Shaping a nanobody against an Hpt domain

The nanobody covered a mostly helical surface on an Hpt domain-containing protein from Eubacteriales, where aromatic and aliphatic side chains lie beside several lysines and a short loop.

Target sequence: MTLQECYEKLGGDYGAVSSRLPSEKFIQKYVLKFAEDKTMELLESSFEGGNFDEAFRAAHTIKGMCQNLSFARLEKSSSALTEALRGGRSPEAPELLQRVREDYELTADTIKEYKSGL

Starting nanobody: QVQLQESGGGSVQAGGSLKLSCAASGRISDADAVGWFRQAPGQDREFVATIYDDDDTDYADSVKGRFTISRDNAKNTGYLQMNSLKPEDTAVYYCAAITIFKARSGSRLYYWGQGTQVTVSS

Computed backbone of the complex, before any changes:
Amino acid sequence: MTLQECYEKLGGDYGAVSSRLPSEKFIQKYVLKFAEDKTMELLESSFEGGNFDEAFRAAHTIKGMCQNLSFARLEKSSSALTEALRGGRSPEAPELLQRVREDYELTADTIKEYKSGL
Amino acid sequence: QVQLQESGGGSVQAGGSLKLSCAASGRISDADAVGWFRQAPGQDREFVATIYDDDDTDYADSVKGRFTISRDNAKNTGYLQMNSLKPEDTAVYYCAAITIFKARSGSRLYYWGQGTQVTVSS
């Protein structure tokens, strides 16, 4: 699949990222690096361990990476979770974490499929 | 917060060479990439070259083979060697620090220098 098709499958905005980052090589390099990033693992472990300050920072980091890469679907769910963790764990945070988990799995699996056709 | 200052611009005749420098106030190695961009009057800013944190490089087709991007992390400085200059290379040249993963939400994607003028006469 093409990089544009990868963006379509993961619910990203290829037009936005193409206008923001300097080249397709640049975009490809950091899209592939996103699938290797460990911040989602940190978010999961921090949340389950009750370290909600660390969970907040991890969710905020995922949101920022998604903003920069224009992963619009995962950005939306990670933003909602970030707000639910700001200043402590709100009651809706477990449900919002599940939405982030689903969107992250879609994103990471799509990138792995993209990588396999390179 | 990274602040960048370009230097080394000037006027040269076609076929000449210039070397641009980009001095950083923060650690340049903290960025995911360092880039050079240029803007001619009345035009959009365009990509020229990027050096990544693993020292891989990328160039716009219009400069490939003529320009070389490099950096020296110990001196906290990026460079753009420009050879075989053409009148169409005339522009203000900007360096940028680019942060994809090394910044949190709310940090800037780009940290820009002030620019340095390059003028190539025929």

Every structure and outcome here was computed, so statements about binding are predictions with no measured affinity behind them. Numbering runs sequentially along each chain rather than following an antibody scheme. Each step changed the incumbent, the best design so far, and was compared with it.

1. R104K changed a binder CDR3 arginine that only grazed the target's R57 and H60. The change was predicted to be tolerated, without gain, and the starting design remained the incumbent. The lysine found no stable partner, suggesting that this position contributed little.

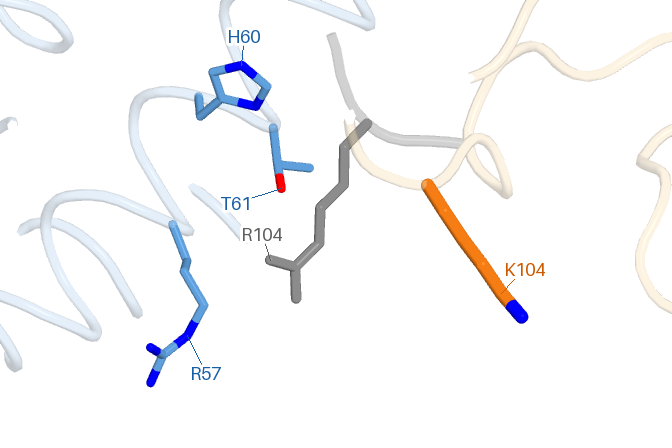
R104K near target R57, H60 and T61, with the old side chain gray, the new one orange and target residues blue. Throughout, dashed lines are the polar contacts of just the one model drawn; the description keeps to bonds found in a majority of the models.

2. Y52A and Y110H replaced two binder tyrosines. In CDR2, Y52 lay against target F26, K29 and Y30 and hydrogen-bonded to the F26 backbone; in CDR3, Y110 bonded to the target's R20 backbone. The pair underperformed in silico and was dropped. Alanine reached only K29, while histidine kept the R20 bond. New contacts around target P22 and S23 apparently did not compensate, but neither change could be blamed alone.

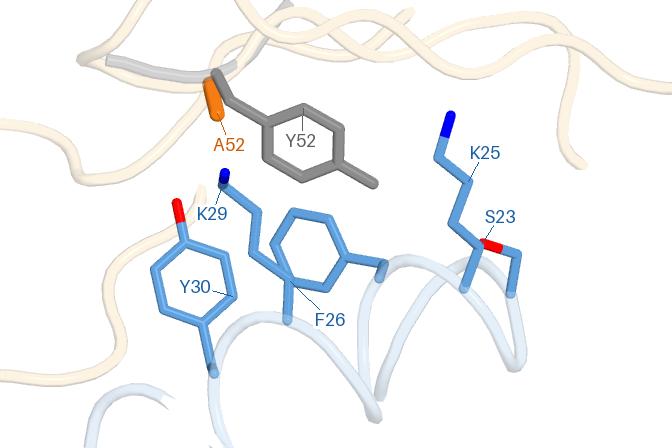
Y52A beside target F26, K29 and Y30.

3. Y52T altered the same CDR2 tyrosine, while D56N neutralized a binder aspartate salt-bridged to target K25 and K29. Predicted binding was about the same, and the incumbent stayed. Threonine still touched K29 and Y30, asparagine merely brushed K25, and binder T50 reached target P22. Neither the ring nor this charge seemed indispensable.

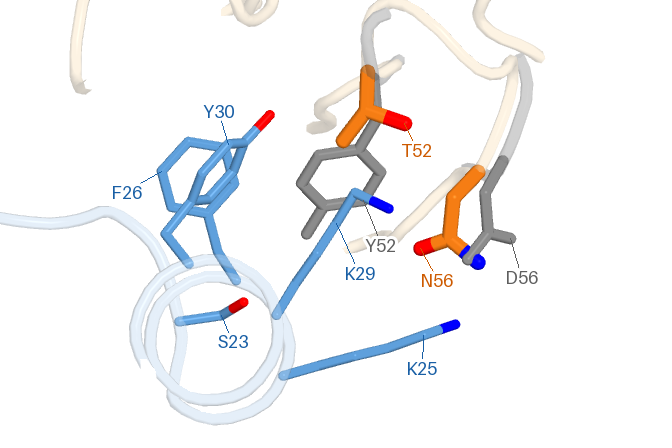
Y52T and D56N with target K25, F26, K29 and Y30.

4. D32I changed a binder CDR1 residue that touched target Y30 and bonded to it through its backbone; L109Y changed a CDR3 leucine resting on target R20, L21 and N68. The calculation strongly disfavored the pair, which was discarded. Isoleucine touched F26 and Y30 without the bond, and tyrosine missed L21. Binder I100 and F101 also lost contacts, suggesting that CDR3 had been unseated.

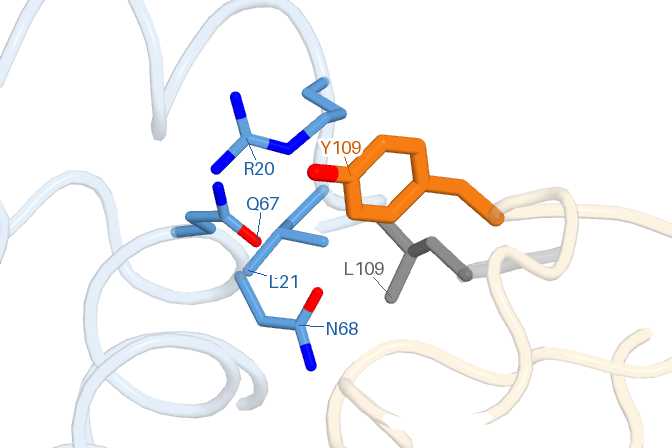
L109Y among target R20, L21, Q67 and N68.

5. T99A and S105Q both lay in the binder's CDR3. The T99 backbone bonded to target N68, and S105 touched target H60 and bonded to Q67. The result was level with the incumbent in silico and was not kept. Alanine preserved the backbone bond, which needs no particular side chain. Glutamine retained only H60, so the Q67 bond appeared expendable.

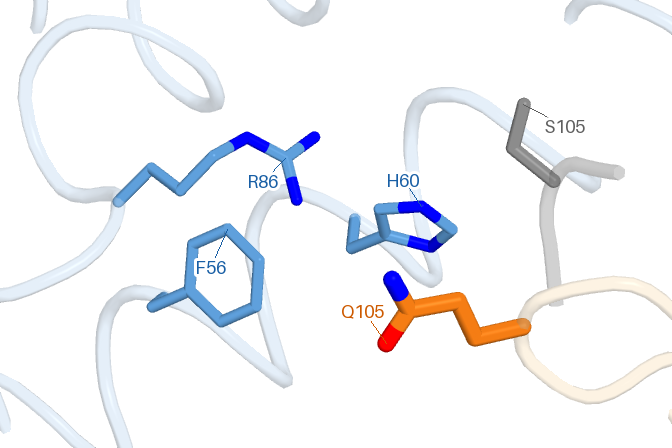
S105Q with target F56, H60 and R86, the old binder superimposed on the new pose.

6. R104P returned to the binder arginine loosely adjoining target R57 and H60. The calculation showed no preference, leaving the incumbent in place. Proline only skimmed H60; the loop apparently needed no positive charge here and could accept a constrained backbone.

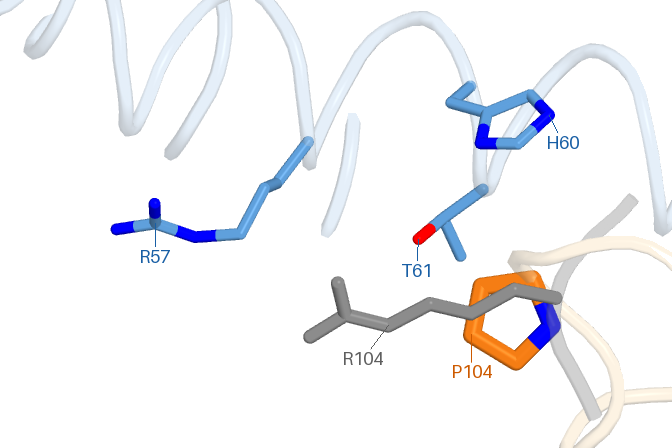
R104P near target R57, H60 and T61.

7. D53L replaced a binder CDR2 aspartate salt-bridged to target K33, and Y110K replaced the tyrosine bonded to the target's R20 backbone. Predicted binding was much weaker, and both were rejected. Leucine had no lasting contact, and binder Y52 lost its bond to target F26. Lysine kept the R20 bond, but removing an acid while adding a base may have suited this positively charged surface poorly.

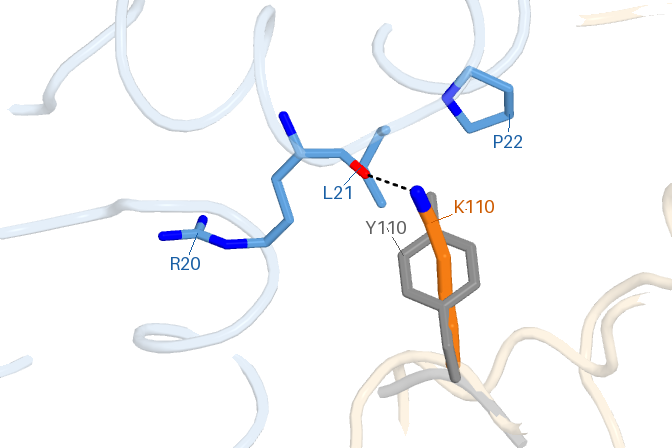
Y110K beside target R20, L21 and P22.

8. T99N changed the binder threonine whose backbone bonded to target N68. It outperformed the starting design in silico and became the incumbent. Asparagine made the same backbone bond and nothing new, so the contacts did not explain the gain.

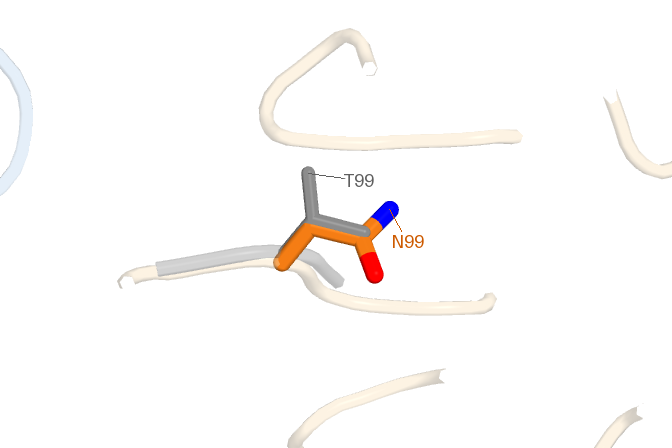
T99N, with no target residue close enough to be drawn.

9. Y52S replaced the binder tyrosine lying on target F26, K29 and Y30. I100V shortened a CDR3 residue that touched target L21, F26, Y30 and L69 and bonded through its backbone to N68. The pair was predicted to be advantageous and was carried forward. Serine touched K29, and valine kept everything except L21. Binder T50 gained target P22, while binder D53 lost its salt bridge to K33. Smaller side chains may have let the loops settle better, though their effects were not separated.

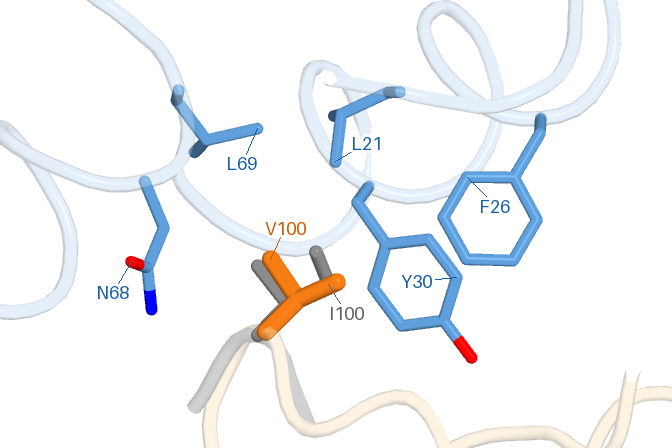
I100V among target L21, F26, Y30, N68 and L69.

10. S52P changed the binder serine beside target K29, and Y110L changed the tyrosine bonded to the target's R20 backbone. The design underperformed by a wide margin in silico and was set aside. Proline still touched K29, but leucine, unable to hydrogen-bond through its side chain, scarcely reached R20. That loss, or strain from proline in CDR2, could have been responsible.

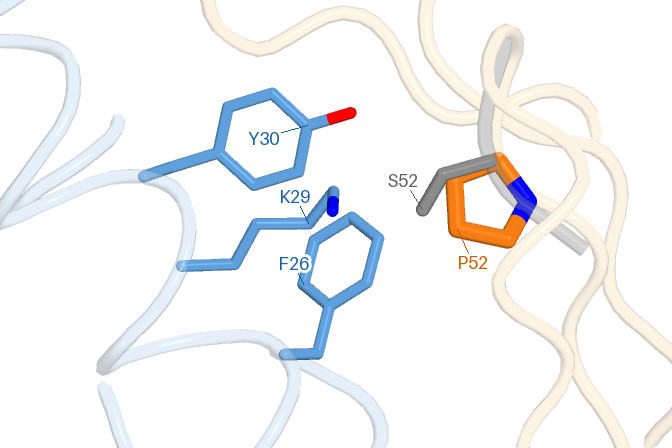
S52P beside target F26, K29 and Y30.

11. D58F replaced a binder CDR2 aspartate that bonded to target S23 and leaned on K25. It was predicted to be tolerated, without displacing the incumbent. The ring spread over K25, F26 and K29, but the S23 bond disappeared, as did the backbone bond from binder T57 to K25. Added packing seemingly balanced lost hydrogen bonding.

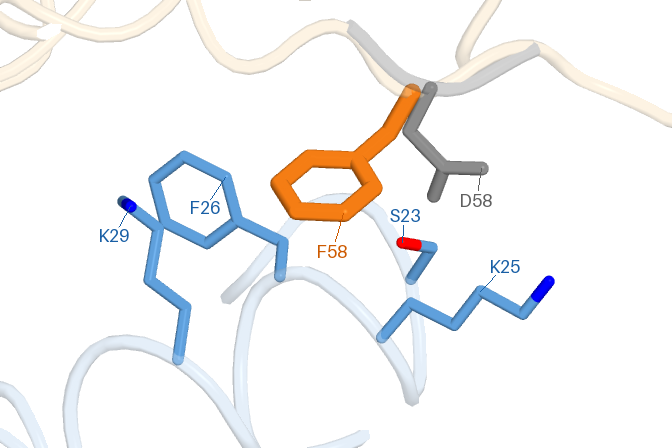
D58F with target S23, K25, F26 and K29.

12. L109Y, this time alone, changed the binder leucine on target R20, L21 and N68. It was predicted to be severely damaging and was rejected. Tyrosine hydrogen-bonded to N68 but lost L21, and binder N99 lost its backbone bond to N68. The larger ring probably fitted badly, which could also account for the result of step 4.

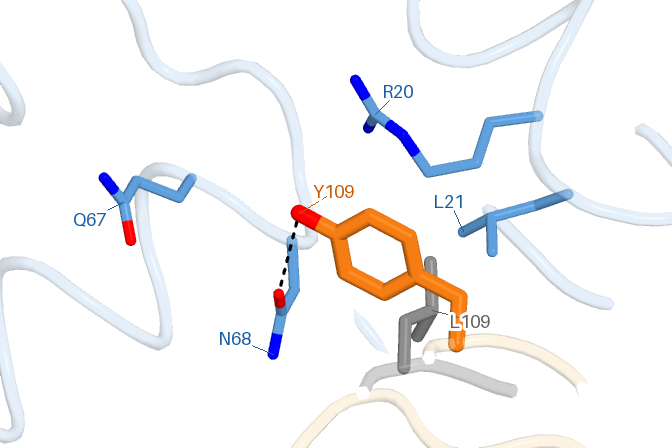
L109Y among target R20, L21, Q67 and N68.

13. F101L and A103V changed the binder's CDR3, where F101 touched target Y30, K33, F34, M65 and L69, and A103 hardly reached target N68. The calculation favored the pair, which became the incumbent. Leucine kept the old partners except L69, while valine settled against G64 and M65. Glycine leaves room on a helix surface, which valine plausibly filled, although neither change was tested alone.

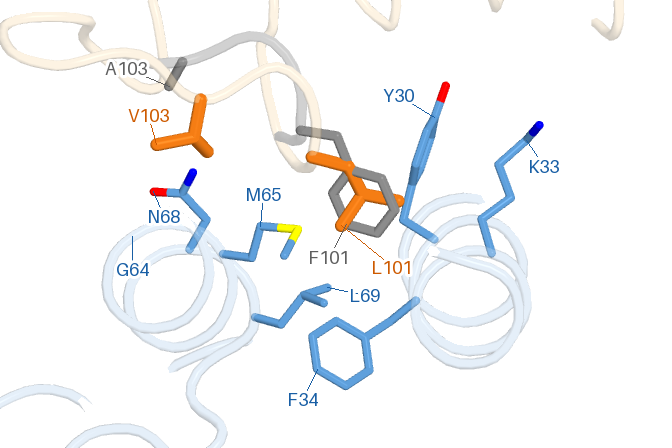
F101L and A103V with target Y30, K33, F34, G64, M65, N68 and L69.

14. I98Y enlarged a binder CDR3 residue resting on target F26. Predicted binding was far weaker, so isoleucine stayed. Tyrosine kept F26 and added P22, but binder Y110 lost its bond to the target's R20 backbone. The extra bulk seemed to disturb a neighbor more than it helped.

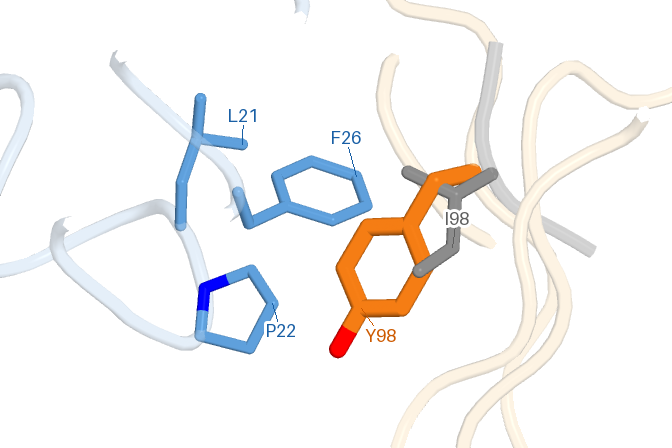
I98Y beside target L21, P22 and F26.

15. S52Y and L101F restored two original binder aromatics. In the incumbent, S52 touched target K29 and bonded to Y30, while L101 touched target Y30, K33, F34 and M65. The reversal underperformed in silico and was not adopted. Tyrosine regained its old contacts and the D53 salt bridge returned, but binder T50 lost target P22; phenylalanine added no partner. At least one of the smaller residues probably fitted better.

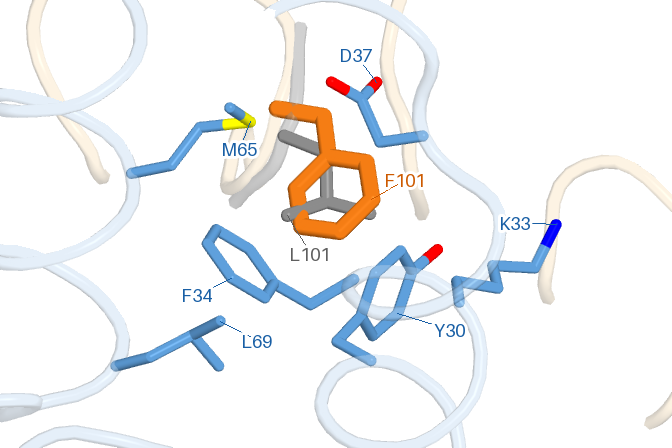
L101F among target Y30, K33, F34, M65 and L69.

16. A33T enlarged a binder CDR1 alanine on target F26, while Y110F removed the hydroxyl from the tyrosine bonded to the target's R20 backbone. The calculation disfavored them, and the incumbent stood. Threonine kept F26 and bonded to target Y30, but binder S52 lost its own Y30 bond and T50 lost P22. Phenylalanine barely reached R20. Either crowding at 33 or the missing hydroxyl could have been the cause.

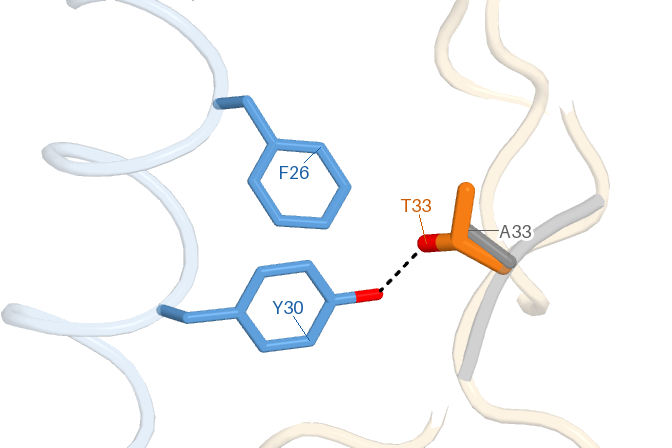
A33T beside target F26 and Y30.

17. N99G removed the side chain of the binder residue whose backbone bonded to target N68. Predicted binding was essentially unchanged, and asparagine was retained. Glycine made the same bond, supporting a mainly backbone role for this position.

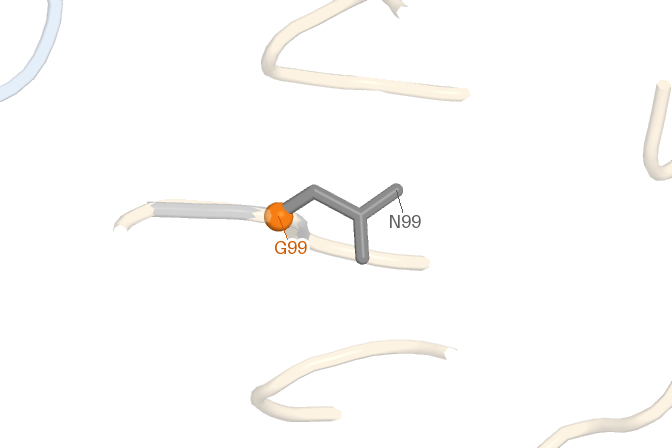
N99G, with no target residue near enough to be shown.

18. D54Q replaced a binder CDR2 aspartate salt-bridged to target K29, and L101R replaced the leucine on target Y30, K33, F34 and M65. The pair was predicted to be damaging and was discarded. Glutamine bonded to K33 instead, while arginine lost F34 and brought its positive charge close to K33. Binder S52 also lost its Y30 bond, and D56 its K25 salt bridge. Charge repulsion in a largely nonpolar site was a plausible cause.

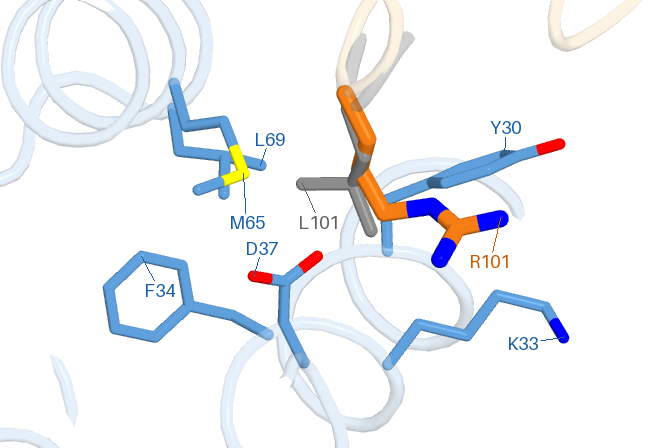
L101R among target Y30, K33, F34, D37 and M65.

19. D54N neutralized the same binder aspartate paired with target K29. It matched the incumbent in silico and was not kept. Asparagine hydrogen-bonded to K29, although binder D56 again lost its K25 salt bridge. The charge at 54 thus seemed dispensable, pointing tentatively to arginine as the problem in step 18.

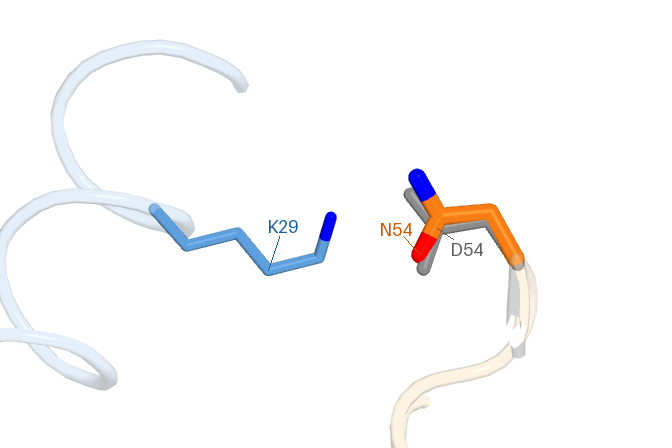
D54N beside target K29.

The best design was the incumbent from step 13, carrying Y52S, T99N, I100V, F101L and A103V. Its predicted binding was much stronger than that of the start, and its interface was modelled with confidence.

Final nanobody: QVQLQESGGGSVQAGGSLKLSCAASGRISDADAVGWFRQAPGQDREFVATISDDDDTDYADSVKGRFTISRDNAKNTGYLQMNSLKPEDTAVYYCAAINVLKVRSGSRLYYWGQGTQVTVSS

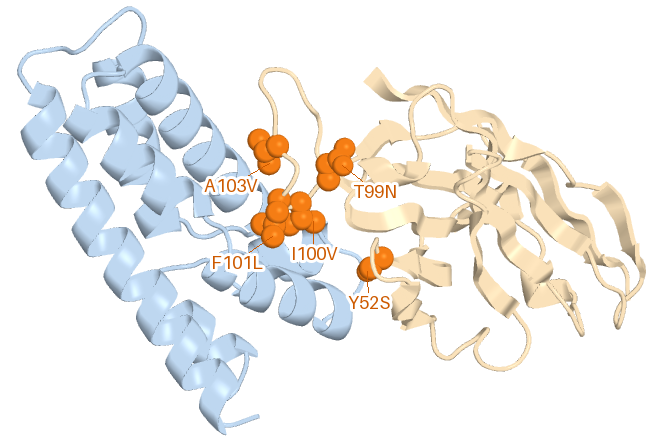
The final complex, with the target pale blue, the binder pale orange and side chains that differ from the start as orange spheres.

Against this target, the predictions favor compact nonpolar CDR3 side chains: I98 on target F26, V100 on F26, Y30 and L69, L101 on Y30, F34 and M65, V103 on G64 and M65, and L109 on R20, L21 and N68. Binder positions 99 and 100 supply backbone bonds to target N68, while F37, F47 and T50 cover target P22. In CDR2, the favored design has a small polar residue at 52 and aspartates facing the target's lysines, though no individual salt bridge appeared essential. Tyrosine at 110, bonded to the R20 backbone, is the cautious choice: every design replacing it fared worse in the calculation, but always with a second change. The predictions argue most clearly against tyrosine at 98 or 109, and more tentatively against added positive charge near target K33 or R20.